Student: Which surface does this minibinder cover on its target, a HutD family protein from Gammaproteobacteria?
The target is FNLMWKRELLQAELLHRPLVGSMFFFCEPGVAWALHLLAGQAQFGADSGLPALQAGDTAWLAAGERQRHALSGGGELLAIRVCAAGA
The starting binder is SSSVEAEVEVKEDGKYLRIRAIKRDGKYYAKIEIGDEERKFKLNLLVEINKEQFENLKRMLESVQ

The predicted pose of the binder on its target:
């Protein structure tokens, strides 16, 4: 289940995925993520500095430089990737 | 008090996206609104974020104005 919004200014892609084990999310200037956990529980790697997610929780990932965030756990995830055009 | 510090809204072909950087009572938020008429889908997320994330969000939204 993928949805995509394309414009000259801003693009967004919504991904609906089962979370099994670990997933990785890459941020950089002009690329951010909203991660919403629909079911289950998950936690970020220690270097992310983000609280664990329970069902119904959302995390926002945005960085002024390239960063990788690991999310581990089990459940159902909505991941929204947001990109600024021309980044 | 509450203020929208930056915002981008995109609407075309039955698809809708709005992202806002909101400062309220000394706290920082990202609000994401997504819609797709063809799939009959709407999603609204409001998330409290830290100041660093907020400044990065603002910069991203302002870069496309």
């Amino acid at each position: 289940f993928n949805l995509m919004w394309k414009r000259e200014l801003l693009q967004a892609e919504l991904l609906h995925r089962p979370l099994v084990g670990s997933m990785f999310f890459f941020c950089e200037p002009g690329v951010a993520w909203a991660l919403h956990l629909l079911a289950g529980q998950a936690q970020f790697g220690a270097d992310s500095g983000l609280p664990a997610l329970q069902a119904g929780d959302t995390a926002w990932l945005a960085a002024g430089e390239r960063q990788r965030h690991a999310l581990s756990g089990g459940g159902e995830l909505l991941a929204i990737r947001v990109c600024a055009a021309g980044a | 008090s509450s203020s929208v510090e930056a915002e981008v809204e995109v609407k075309e072909d039955g698809k809708y996206l709005r992202i806002r950087a909101i400062k309220r009572d000394g706290k920082y938020y990202a609000k994401i609104e997504i819609g797709d008429e063809e799939r009959k889908f709407k999603l609204n997320l409001l998330v409290e974020i830290n100041k660093e994330q907020f400044e990065n969000l603002k910069r991203m939204l302002e870069s496309v104005q």

Tutor: A largely hydrophobic face of strands, including the target's W5, L14, W60 and I80. Every structure and binding effect here comes from computation, not experiment. Each mutant alters the parent, the best binder so far.

Student: Is E12->H/Y16->F/D36->E predicted to bind weaker than the parent, or stronger?

Tutor: Weaker, most likely. H12 gives up the salt bridge to target R7, and the backbone hydrogen bonds from binder positions 16 and 35 to target W5 disappear. That edge seems to loosen, though no single mutation can be blamed.

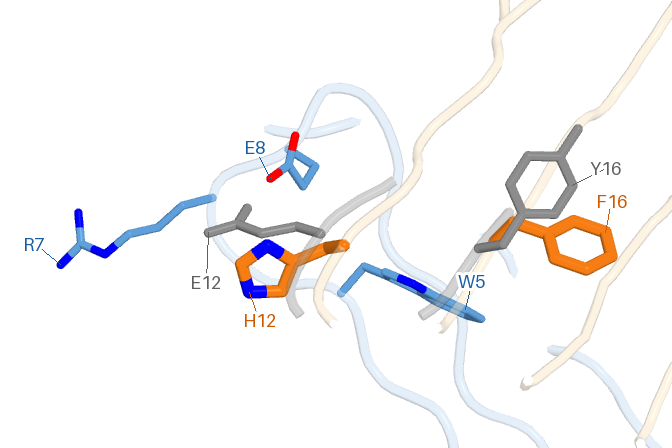
E12->H and Y16->F near target W5, R7 and E8, with old side chains gray, new ones orange and target residues blue. Throughout, dashed lines are the polar contacts of just the one model drawn; a bond that most other predictions lack is treated as absent in the text.

Student: Should I expect V10->W/I19->F to boost binding?

Tutor: No, expect a decline. W10 extends to target W5 and K6, and F19 to target A12, but binder E12 loses its salt bridge and A30 leaves target W60. The larger rings may displace their neighbors.

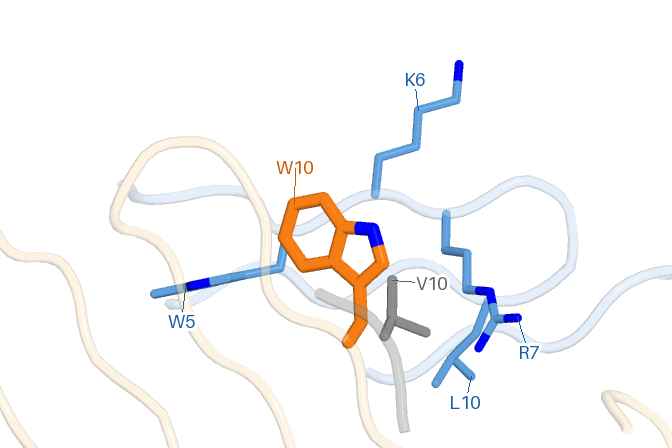
V10->W beside target W5, K6, R7 and L10.

Student: Tell me what V64->N does to predicted affinity.

Tutor: It is predicted to lower it. Valine rests against target L9 and A84. Asparagine hydrogen-bonds to the backbone of target L9 and A85, but may suit this greasy spot poorly. Binder E12's salt bridge also goes.

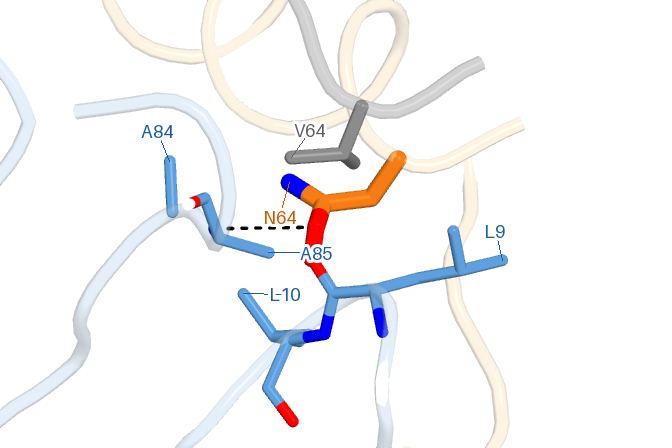
V64->N among target L9, L10, A84 and A85.

Student: Is Y16->Q/I49->K predicted to be a weaker or a stronger binder?

Tutor: Much weaker, most likely, with no reliable bound arrangement. In the parent, Y16 hydrogen-bonds through its backbone to target W5, and I49 lies against target W60. A charge beside that ring could be costly, but either mutation may contribute.

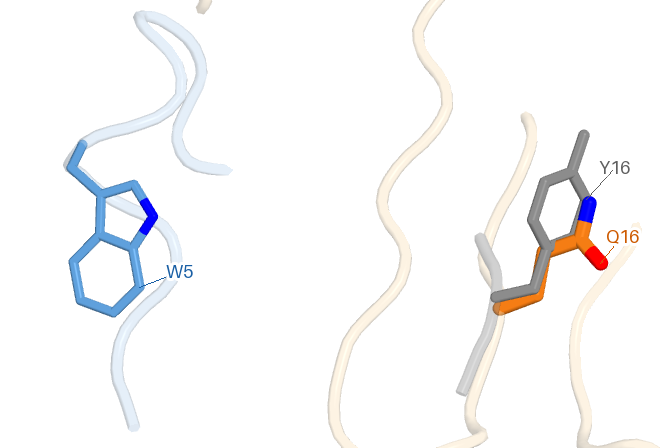
Y16->Q near target W5.

Student: Is L45->V expected to improve binding?

Tutor: No, expect a drop. The shorter valine touches target T58 instead of H36, while binder L43 loses target L78 and E12 its salt bridge. Leucine's reach probably helps seat this strand.

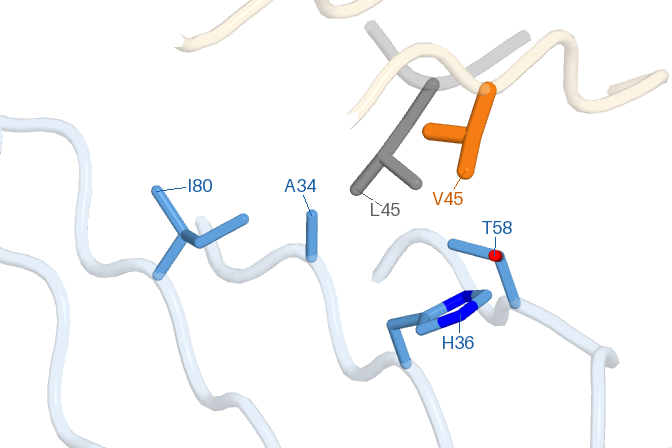
L45->V with target A34, H36, T58 and I80.

Student: What does A30->V do to computed affinity?

Tutor: It raises it greatly, in the prediction. Both residues touch target W60, but valine's extra methyl groups plausibly fill the space against the ring better. The gain comes despite losing binder E12's salt bridge, so that loss alone is a poor explanation for earlier declines. This becomes the parent.

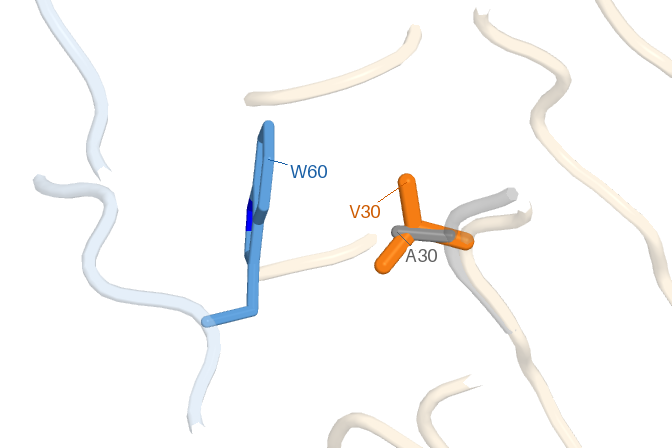
A30->V beside target W60.

Student: Is K15->L predicted to bind weaker or stronger?

Tutor: Probably neither; roughly equal. Lysine has no lasting target contact in this parent, and leucine's new one with target W5 brings no evident benefit. K15 stays.

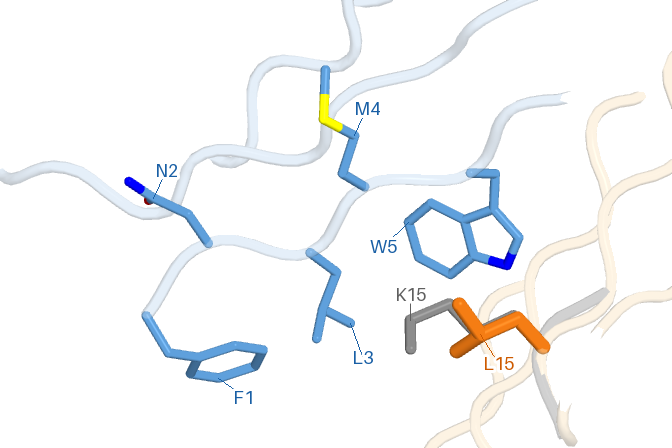
K15->L near target residues F1 through W5.

Student: Should I expect a boost from V10->L/I34->L/V47->I?

Tutor: Yes, a boost is likely. Binder position 10, out of steady contact before, now meets target W5, K6 and R7. L34 adds target W5 and L14 to its contact with I80, and I47 trades target A59 for W60. These modest hydrophobic changes seem to improve the fit collectively, and all carry forward.

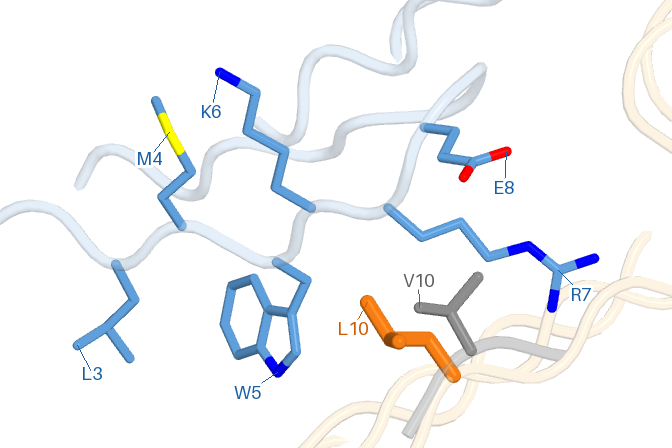
V10->L alongside target residues L3 through E8.

Student: Tell me how L34->F affects modelled affinity.

Tutor: It lowers predicted affinity sharply. Phenylalanine keeps target L14 but loses W5 and I80, and binder Y16 and G35 lose their backbone hydrogen bonds to target W5. The rigid ring probably pries that edge away.

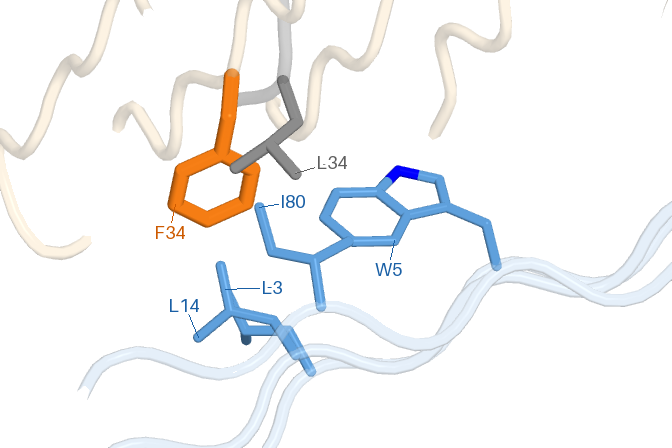
L34->F among target L3, W5, L14 and I80.

Student: Is L34->F/Q53->Y expected to be weaker than the parent, or stronger?

Tutor: Far weaker, most likely. Y53 spreads over target W60, L61 and A62 but forfeits glutamine's hydrogen bond to the W60 backbone. F34 again loses target W5 and I80. Since F34 alone gives a large predicted drop, we learn only that tyrosine doesn't rescue it.

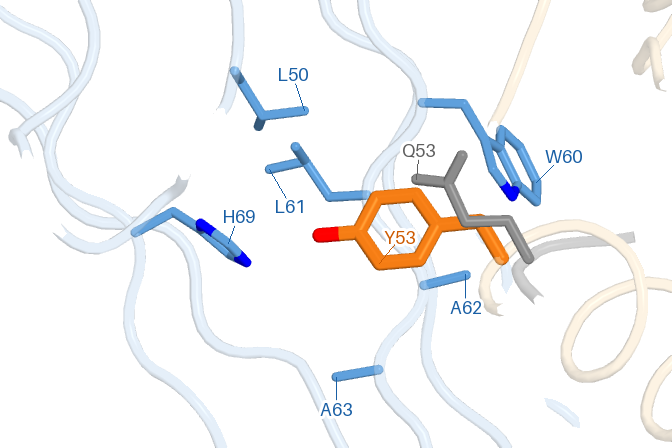
Q53->Y near target W60, L61 and A62.

Student: Should I expect L17->N/F41->Y to strengthen binding?

Tutor: No, expect a decline. N17 loses target W5 and only grazes A12, while Y41 keeps target L14 but loses L3. The binder shifts, and its Y16 backbone bond breaks. Both mutations add polarity to hydrophobic contacts, a plausible cause.

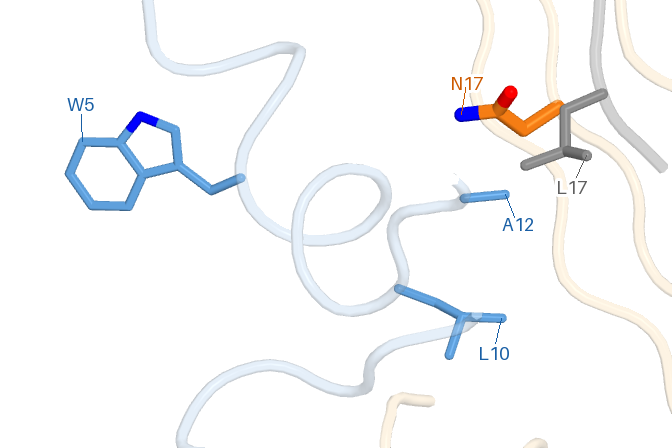
L17->N near target W5, L10 and A12.

Student: What happens to computed affinity with E48->L?

Tutor: The prediction leaves it about unchanged. Neither side chain makes sustained contact with the target, so the added hydrophobicity has no partner there. The parent stands.

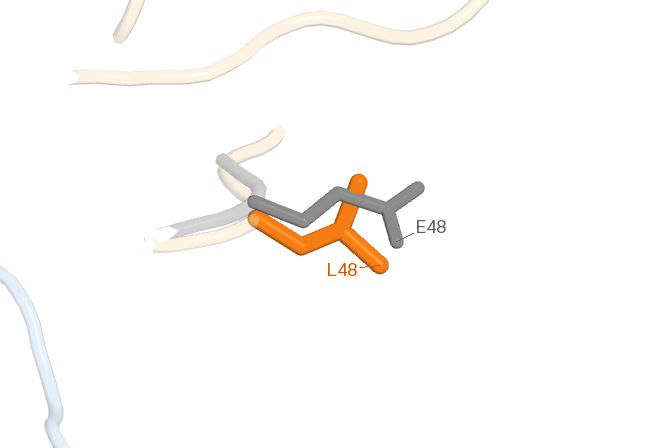
E48->L, with no target residue close enough to draw.

Student: Would K15->I/L57->K weaken or strengthen predicted binding?

Tutor: Weaken it greatly, most likely; no convincing complex emerges. In this parent K15 hydrogen-bonds to the backbone of target M4, and L57 leans on target W60. Leucine was tolerated at 15 earlier, so I suspect the new charge beside W60, without proof.

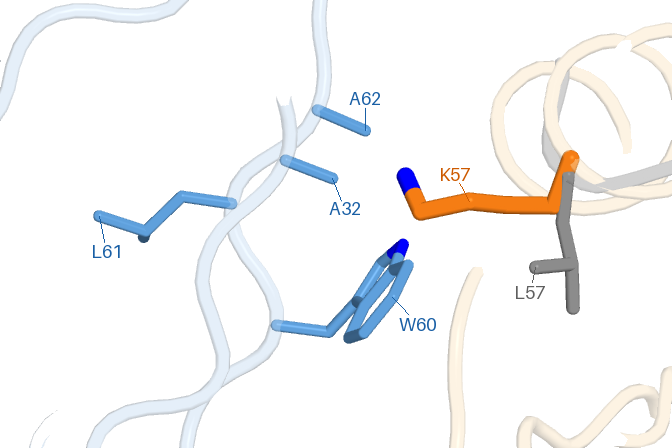
L57->K laid onto the parent's pose, near target A32, W60, L61 and A62.

Student: Should I expect L10->Y/D36->M/I49->L to boost binding?

Tutor: No, expect a steep decline. Y10 keeps target R7 but loses W5 and K6. M36 adds target W5 to its L3 contact, L49 still touches target W60, and binder L34 loses target L14. Tyrosine may fit poorly, but these contacts don't fully explain so large a drop.

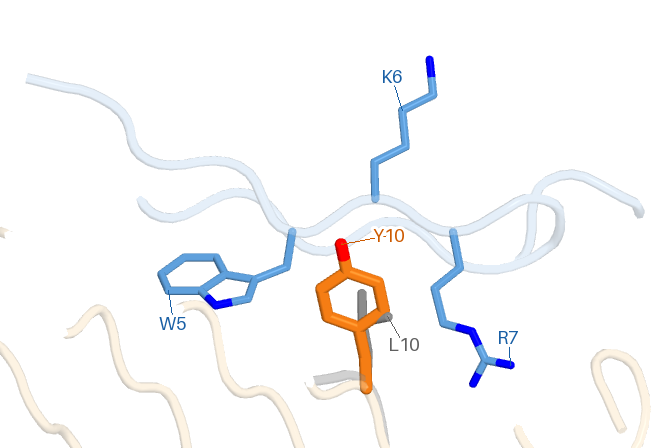
L10->Y beside target W5, K6 and R7.

Student: Tell me what L17->F/I49->V does to predicted affinity.

Tutor: It raises it, as modelled. F17 retains target W5 and A12 and also reaches I80, while V49 stays against target W60. Nearby, binder I19 moves from target V82 to W60, and I32 leaves that ring. There seems to be room for an aromatic at 17, though the mutations share the credit. Both enter the parent.

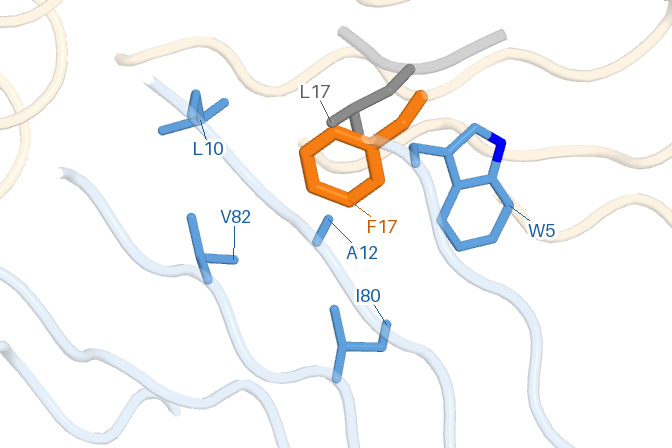
L17->F among target W5, L10, A12, I80 and V82.

Student: Is R39->F/M60->A predicted to bind weaker or stronger?

Tutor: Much weaker, most likely, and its placement on the target is uncertain. The parent's R39 lies against target F1 and L3, and its M60 spans target G30, V82 and A84. Alanine would presumably leave a hollow there, but the loop mutation could matter too.

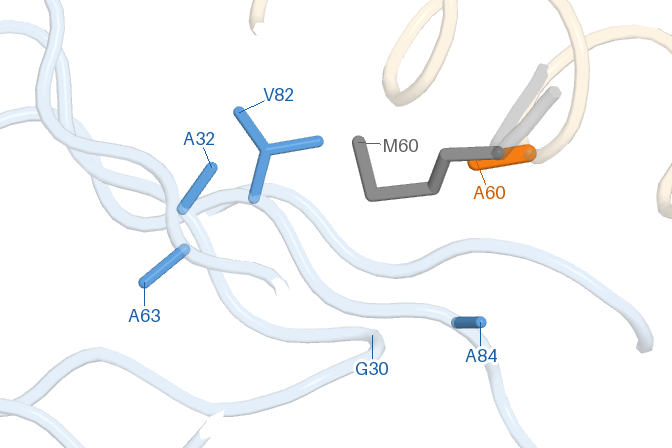
M60->A near target G30, A32, V82 and A84.

Student: Is a boost likely from L10->P/F17->S/D36->R?

Tutor: No, expect a large decline, with no dependable binding pose. Binder L10 and F17 both cover target W5, and D36 touches target L3. Proline can disrupt a strand, serine removes a hydrophobic ring, and arginine reverses a charge; their effects can't be separated.

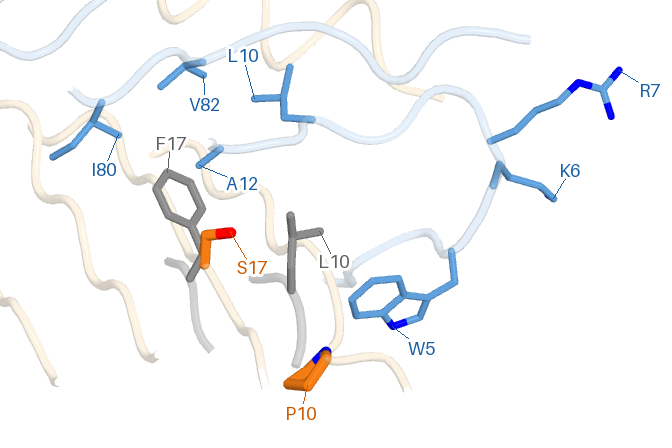
F17->S and L10->P around target W5, R7, A12 and I80.

Student: What does S63->N do to modelled affinity?

Tutor: It leaves predicted affinity about the same. Serine only brushes target L9, A84, G86 and A87, and asparagine holds no stable contact, so this position seems peripheral. S63 stays.

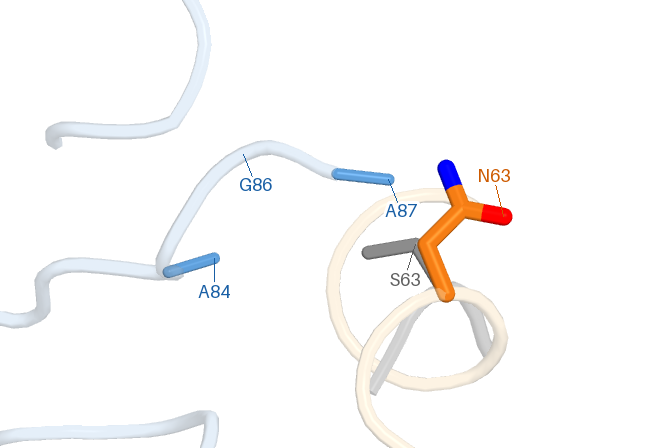
S63->N near target A84, G86 and A87.

Student: Which design comes out best overall?

Tutor: The one carrying V10->L/L17->F/A30->V/I34->L/V47->I/I49->V. It is predicted to bind far better than the start, with a confidently modelled interface.
Its sequence is SSSVEAEVELKEDGKYFRIRAIKRDGKYYVKIELGDEERKFKLNLLIEVNKEQFENLKRMLESVQ

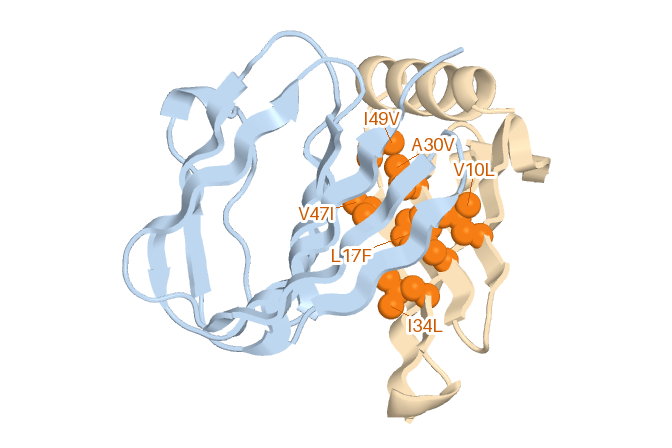
The final complex, with the target pale blue, the binder pale orange and side chains that differ from the start as orange spheres.

Student: So what does this target want from a binder?

Tutor: The predictions favor close hydrophobic coverage of its W5 and W60. Around target W60, they favor aliphatic binder residues: V30, the clearest single gain, together with I19, I47, V49 and L57. Around target W5, they favor binder L10, F17 and L34, with the backbone hydrogen bond from Y16 intact. At the margins, binder F41 covers target L3 and L14, L45 reaches target H36, and M60 and V64 supply nonpolar contact around target A84.

They disfavor phenylalanine at binder position 34, shortening 45 to valine, and asparagine at 64. Less certainly, because those mutations came in combinations, they disfavor large rings or proline at 10, polar residues at 17, alanine at 60, and lysine at 49 or 57, beside the target's W60.